# Substitutions in a minibinder against a DUF4424 domain-containing protein

The target is a DUF4424 domain-containing protein from an unclassified Mesorhizobium.

Target sequence: MRLRIMALALVALTGRVLASQVQGVEECRNITSDPERLACYDAIPTSGGEKAPVQLAKSFYNVLARDTYRGINAPRIELHVAFANSTDKPVKALSVLIRIRDAFGDDVLVTEAKMDIDIEPHTQSSATPYFYWEDNEFDPGSAYRRILNPVSSKTAQTDVTVKKILYRDGSVDSY

Starting minibinder: ERDLAGRPRMTAAEMRALFDSLTPEEREEFRRLLSLLPPKSSNYDERYVLRSGNLVLAEYRDADGNIQINLRRKRR

Predicted complex (target, then binder):
Amino acid sequence: MRLRIMALALVALTGRVLASQVQGVEECRNITSDPERLACYDAIPTSGGEKAPVQLAKSFYNVLARDTYRGINAPRIELHVAFANSTDKPVKALSVLIRIRDAFGDDVLVTEAKMDIDIEPHTQSSATPYFYWEDNEFDPGSAYRRILNPVSSKTAQTDVTVKKILYRDGSVDSY
Amino acid sequence: ERDLAGRPRMTAAEMRALFDSLTPEEREEFRRLLSLLPPKSSNYDERYVLRSGNLVLAEYRDADGNIQINLRRKRR
Repeated sequence: MRLRIMALALVALTGRVLASQVQGVEECRNITSDPERLACYDAIPTSGGEKAPVQLAKSFYNVLARDTYRGINAPRIELHVAFANSTDKPVKALSVLIRIRDAFGDDVLVTEAKMDIDIEPHTQSSATPYFYWEDNEFDPGSAYRRILNPVSSKTAQTDVTVKKILYRDGSVDSY
Repeated sequence: ERDLAGRPRMTAAEMRALFDSLTPEEREEFRRLLSLLPPKSSNYDERYVLRSGNLVLAEYRDADGNIQINLRRKRR
């Protein structure tokens, strides 16, 4: 009992300053100070809250070289995703948190993303849609460059957590 | 913004010329703005306009489906 209380206090200490400011990735994104923005993202909890009734069912990466013939104007990494809709309501769009860790479990990228995706009740979508990052020659610290090695070596640990669901009837649920 | 909606696409050459004209501090500011953009999605169009210091960065999907990144200095 006493040890568990101490452990909970330690967790609270790690999130002390930025937990009061953090409501989600959207709020972290607007912080202009780099140390504060990083601390904001670091304060975002890992999974463990209420689970959305729409869940990631499948994901995989494609690493693509530049291929201007096919309209790929810079090297890019695609994260293909499929979701299972366990509700009785058709889904129209999702907002997700993408968390990519290296082989040691350290966060390499934590970001919010949105996707228009039609998912009928009690079905799974295809993995045709994807999120992607392109190399940018002007930004050596880009998301593309940070995730390239874990993705290419197939050691990346990827979590896609549904944070908001837009249903076809216009209602929005948050998690 | 009306200016961003009516502008032609920046070519790679135009972006390089603009980048070369930036001061070292402006280049770091540009990279910071780039880091604030969410990942692109095959199925989602959202326009982003980000501002810091003298720079304005916009990202959007044009009518042909191509992602455009436009960078400019603010007017005073």

All structures and changes in binding described here are computational predictions, not measurements.

## 1. F30L + K40P

F30L + K40P is predicted to impair binding severely. In the starting binder, helix 2 residue F30 rests against target F138. The loop residue K40 makes a backbone hydrogen bond with target Y132, packs against it, and forms a salt bridge with target E134. The variant has no reliable modelled placement. Proline lacks both an amide hydrogen and a charge, so it plausibly disrupts this pairing, although the smaller L30 may contribute.

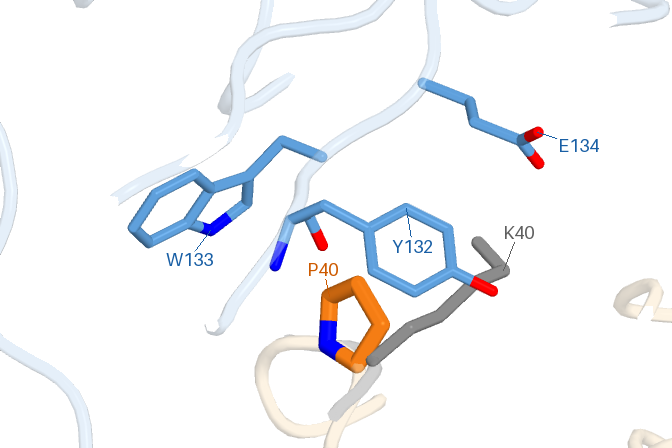
K40P near target Y132, W133 and E134, with the variant overlaid on the earlier pose and the old side chain gray, the new one orange and target residues blue. In every panel, a dashed line is a polar contact in that particular model; only those that persist from model to model count as bonds in the text.

## 2. P8E + F19Y

With P8E + F19Y, the modelled interaction gets stronger. Binder position 8 lies in a loop and makes no persistent target contact as either residue. In helix 1, Y19 adds a hydroxyl but packs against target F138 just as F19 does. These contacts do not explain the gain. Both substitutions are carried forward in the best design so far.

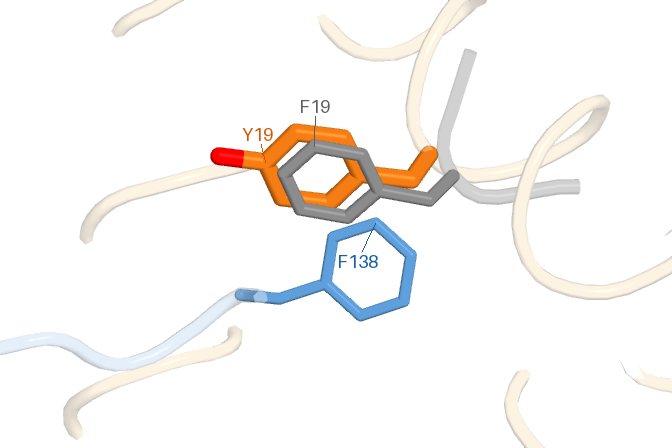
F19Y beside target F138.

## 3. L34V + Y44A

L34V + Y44A gives a much poorer predicted binder. Before substitution, binder L34 in helix 2 touches target D139, while the loop residue Y44 lies across target K114, M115 and D116. The variant cannot be positioned with confidence. Both side chains shrink, so lost packing at separate parts of the interface is a likely cause.

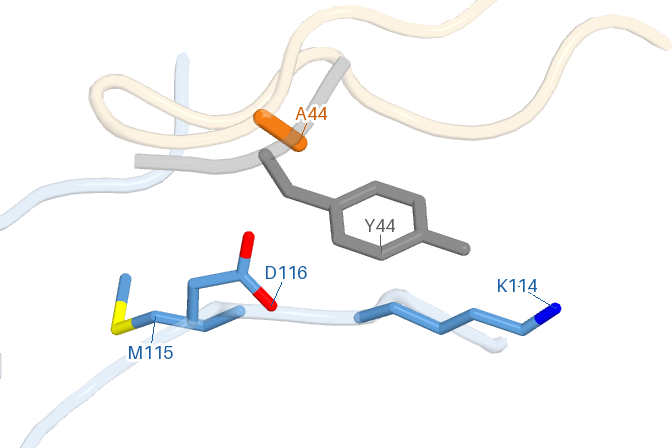
Y44A near target K114, M115 and D116, with the variant overlaid on the earlier pose.

## 4. R31N + S41K

The modelled interaction becomes far weaker with R31N + S41K. Binder R31, in helix 2, hydrogen-bonds to the backbone of target F138 and packs against target D139, whereas the shorter asparagine only grazes them. In the loop, K41 keeps serine's contact with target F131 and adds packing and a backbone-directed hydrogen bond at target K114.

Nearby contacts shift too. Binder P39 gains packing with target F131, but N43 loses its packing with target D116, and Y44 and E46 lose their contacts with target K114. A larger residue at 41 may displace its neighbours.

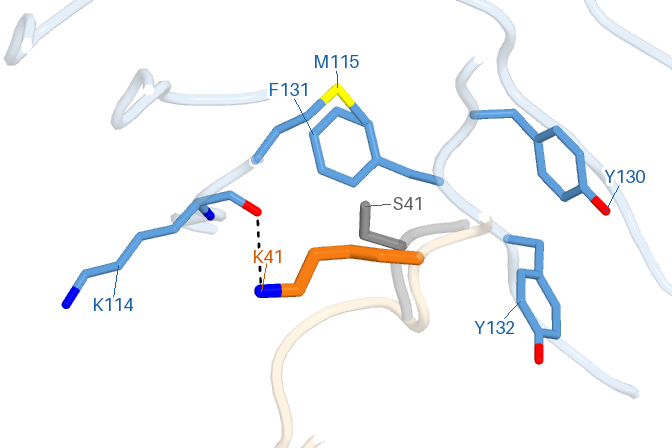
S41K among target K114, M115, Y130, F131 and Y132.

## 5. R31K + S41V

R31K + S41V is also a far poorer predicted binder than the best design so far. Binder K31 retains the positive charge but loses the hydrogen bond to target F138, suggesting that charge alone cannot replace arginine. V41 packs against target M115 as well as F131, yet binder N43, Y44 and E46 lose the same contacts as in variant 4. This is consistent with limited room at 41, though both variants also alter R31.

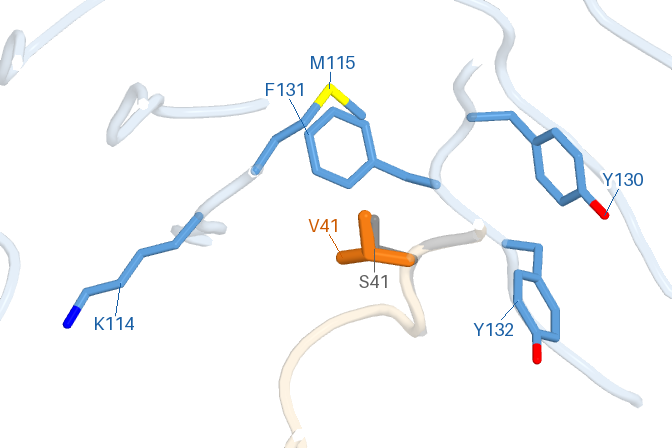
S41V among target K114, M115, Y130, F131 and Y132.

## 6. Y19F + P38N

Y19F + P38N is predicted to impair binding greatly. The restored binder F19 still packs against target F138. In the loop, P38 only brushes target T111 and E112, while N38 settles against target W133. Binder L34 loses contact with target D139, and E46 loses its salt bridge to target K114. Proline may help by holding the loop in shape, but its removal cannot be separated from the reversion at 19.

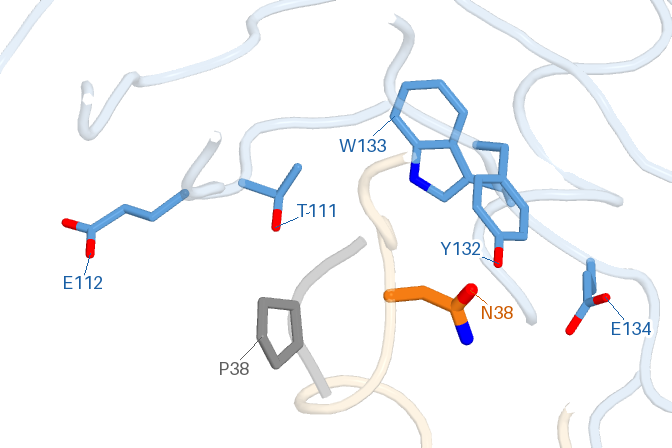
P38N near target T111, E112, Y132, W133 and E134.

## 7. L34K + E46L

For L34K + E46L, the modelled interaction is much weaker. Binder L34 ordinarily packs against target D139, and the loop residue E46 pairs with target K114. Lysine could in principle complement the aspartate, but no dependable bound arrangement emerges. Removing nonpolar packing at 34, the charge at 46, or both could be responsible.

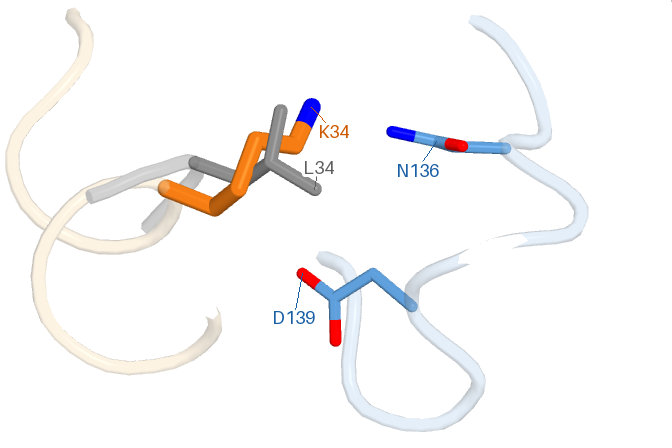
L34K near target N136 and D139.

## 8. S42P + Y44G

A large loss of predicted binding follows S42P + Y44G. Binder S42 hydrogen-bonds to the backbone of target Y130, partly through its own backbone. P42 packs against target Y130 and Y132 but loses that hydrogen bonding, and G44 keeps none of tyrosine's steady contacts. Although binder P39 gains contact with target F131, S41 loses it, and N43 loses packing and a hydrogen bond at target D116. The loop probably fits less well against the target's strands.

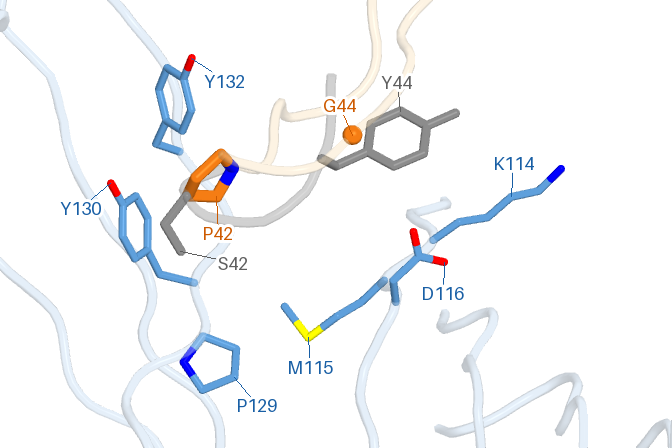
S42P + Y44G near target K114, M115, D116, P129, Y130 and Y132.

## 9. M15F + Y19W

M15F + Y19W is a poorer predicted binder. Both helix 1 positions still pack against target F138, but binder F30 no longer does. The larger aromatic side chains may crowd the cluster around this target ring.

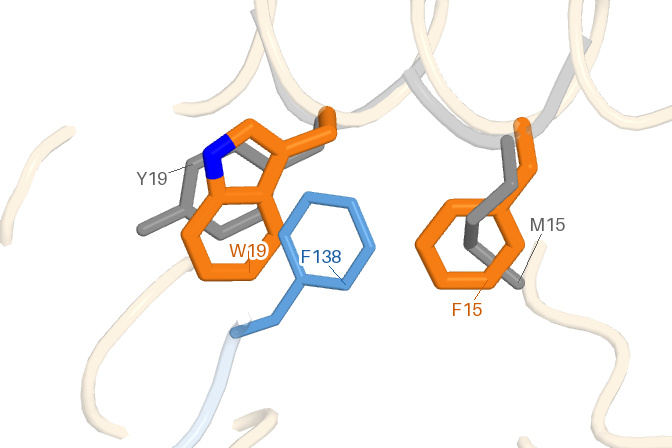
M15F + Y19W around target F138, with the earlier binder overlaid on the new pose.

## 10. Y19W + Y44Q

Y19W + Y44Q sharply weakens the modelled interaction. Binder W19 again maintains contact with target F138. Q44 reaches target K114 but, unlike tyrosine, misses M115 and D116, and the binder's E46 salt bridge disappears. The larger loss than in variant 9, which shares W19, suggests that a broad ring suits position 44 better than a flexible amide.

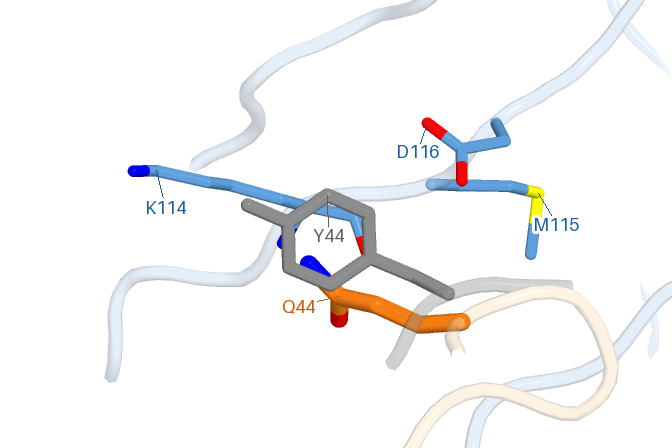
Y44Q near target K114, M115 and D116.

## 11. R16H + R31Y

R16H + R31Y is predicted to impair binding. In binder helix 1, H16 replaces arginine's salt bridge to target E137 with a hydrogen bond and packs against target F138. Y31 lies against target D139 and P140 but makes no hydrogen bond to the F138 backbone. Binder R61 gains a hydrogen bond to target Y132. The new contacts apparently fail to compensate for those of the arginines.

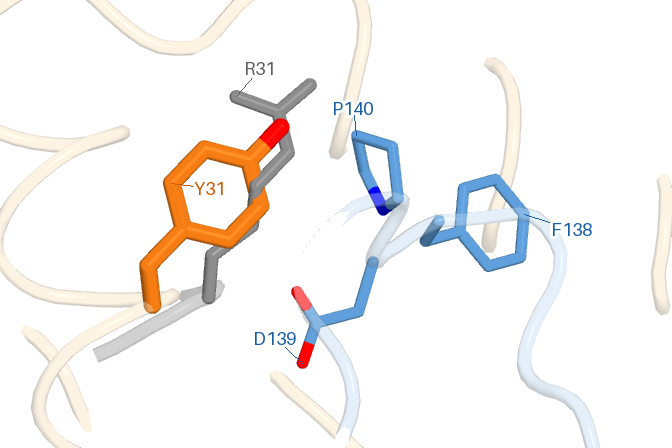
R31Y beside target F138, D139 and P140.

## 12. Y19H + Y44F

The modelled interaction gets weaker with Y19H + Y44F. Binder H19 still touches target F138, and F44 still covers target K114, M115 and D116, so the contacts offer no clear explanation. The smaller, more polar ring at 19 or the missing hydroxyl at 44 could matter.

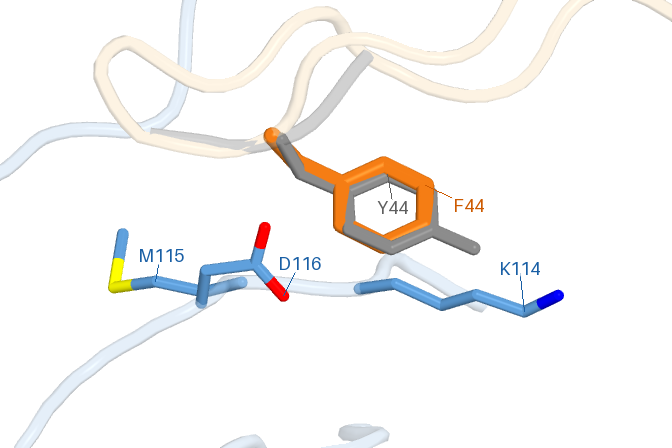
Y44F beside target K114, M115 and D116.

## 13. F30L + R31H

F30L + R31H leaves predicted binding essentially unchanged, and neither substitution is kept. Binder L30 loses steady contact with the target. H31 preserves the hydrogen bond to the backbone of target F138 and packs against target D139 and P140. Histidine is the only replacement tried at 31 that keeps this bond, which may explain why it is tolerated. The result also points to K40P as the likelier cause of the loss in variant 1.

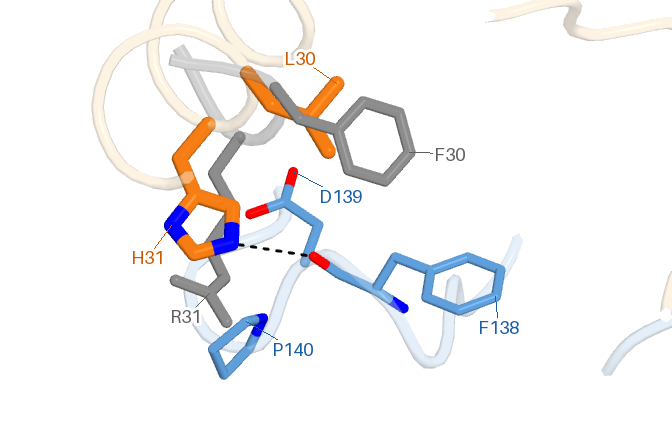
F30L + R31H near target F138, D139 and P140.

## 14. E59R + I67V

E59R + I67V is a better predicted binder. Binder position 59, in strand 2, reverses its charge without making a persistent target contact before or after. In strand 3, both I67 and the smaller V67 only skim target Y132. The contacts do not account for the gain, which comes despite loss of the salt bridge between binder E46 and target K114. Both substitutions join the best design so far.

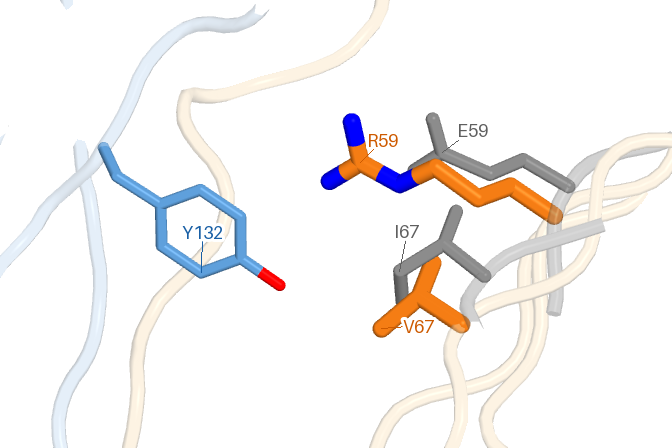
E59R + I67V, with target Y132.

## 15. R27Q + Y60F

R27Q + Y60F is predicted to improve binding, and both substitutions are retained. Neither binder position 27 in helix 2 nor 60 in strand 2 steadily touches the target, before or after. However, binder R31 gains packing against target F138, and the E46 salt bridge to target K114 returns. Removing a charge and a hydroxyl may indirectly adjust how the binder presents these residues.

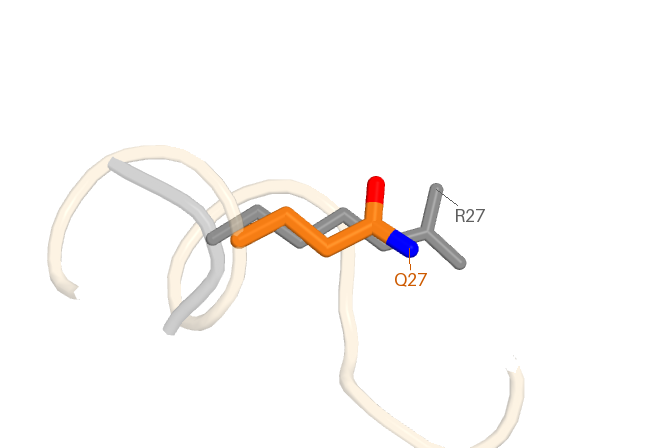
R27Q, with no target residue close enough to be drawn.

## The final design and what the target favors

Variant 15 is the best overall and a far better predicted binder than the starting design, with a confidently modelled interface. It carries P8E + F19Y + R27Q + E59R + Y60F + I67V.

Final sequence: ERDLAGRERMTAAEMRALYDSLTPEEQEEFRRLLSLLPPKSSNYDERYVLRSGNLVLARFRDADGNVQINLRRKRR

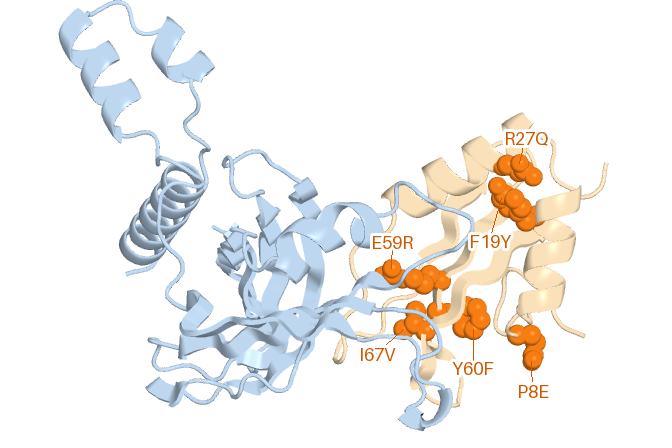
The final complex, with the target pale blue, the binder pale orange and side chains that differ from the start as orange spheres.

Because every variant pairs substitutions, individual preferences remain inferences. Around target F138, the predictions favor a nonpolar and aromatic cluster of binder M15, Y19 and F30, with some tolerance for leucine at 30. They also favor R16 opposite target E137, leucine at 34 against target D139, and a residue at 31 that can hydrogen-bond to the F138 backbone, such as arginine or histidine.

Along the target's strands, they favor keeping the binder loop intact. P38 and P39 plausibly set its shape, with P39 against target T111, A113 and W133. K40, S42 and N43 pair with the backbone of target Y132, Y130 and D116, respectively. Position 41 appears to suit a small serine, and 44 a tyrosine spanning target K114 to D116. The E46 salt bridge seems less essential.

The predictions argue against proline at binder 40 or 42, larger side chains at 41, nonaromatic residues at 44 and extra bulk around target F138. The gains come from variants that preserve the central contacts while changing mostly positions outside them.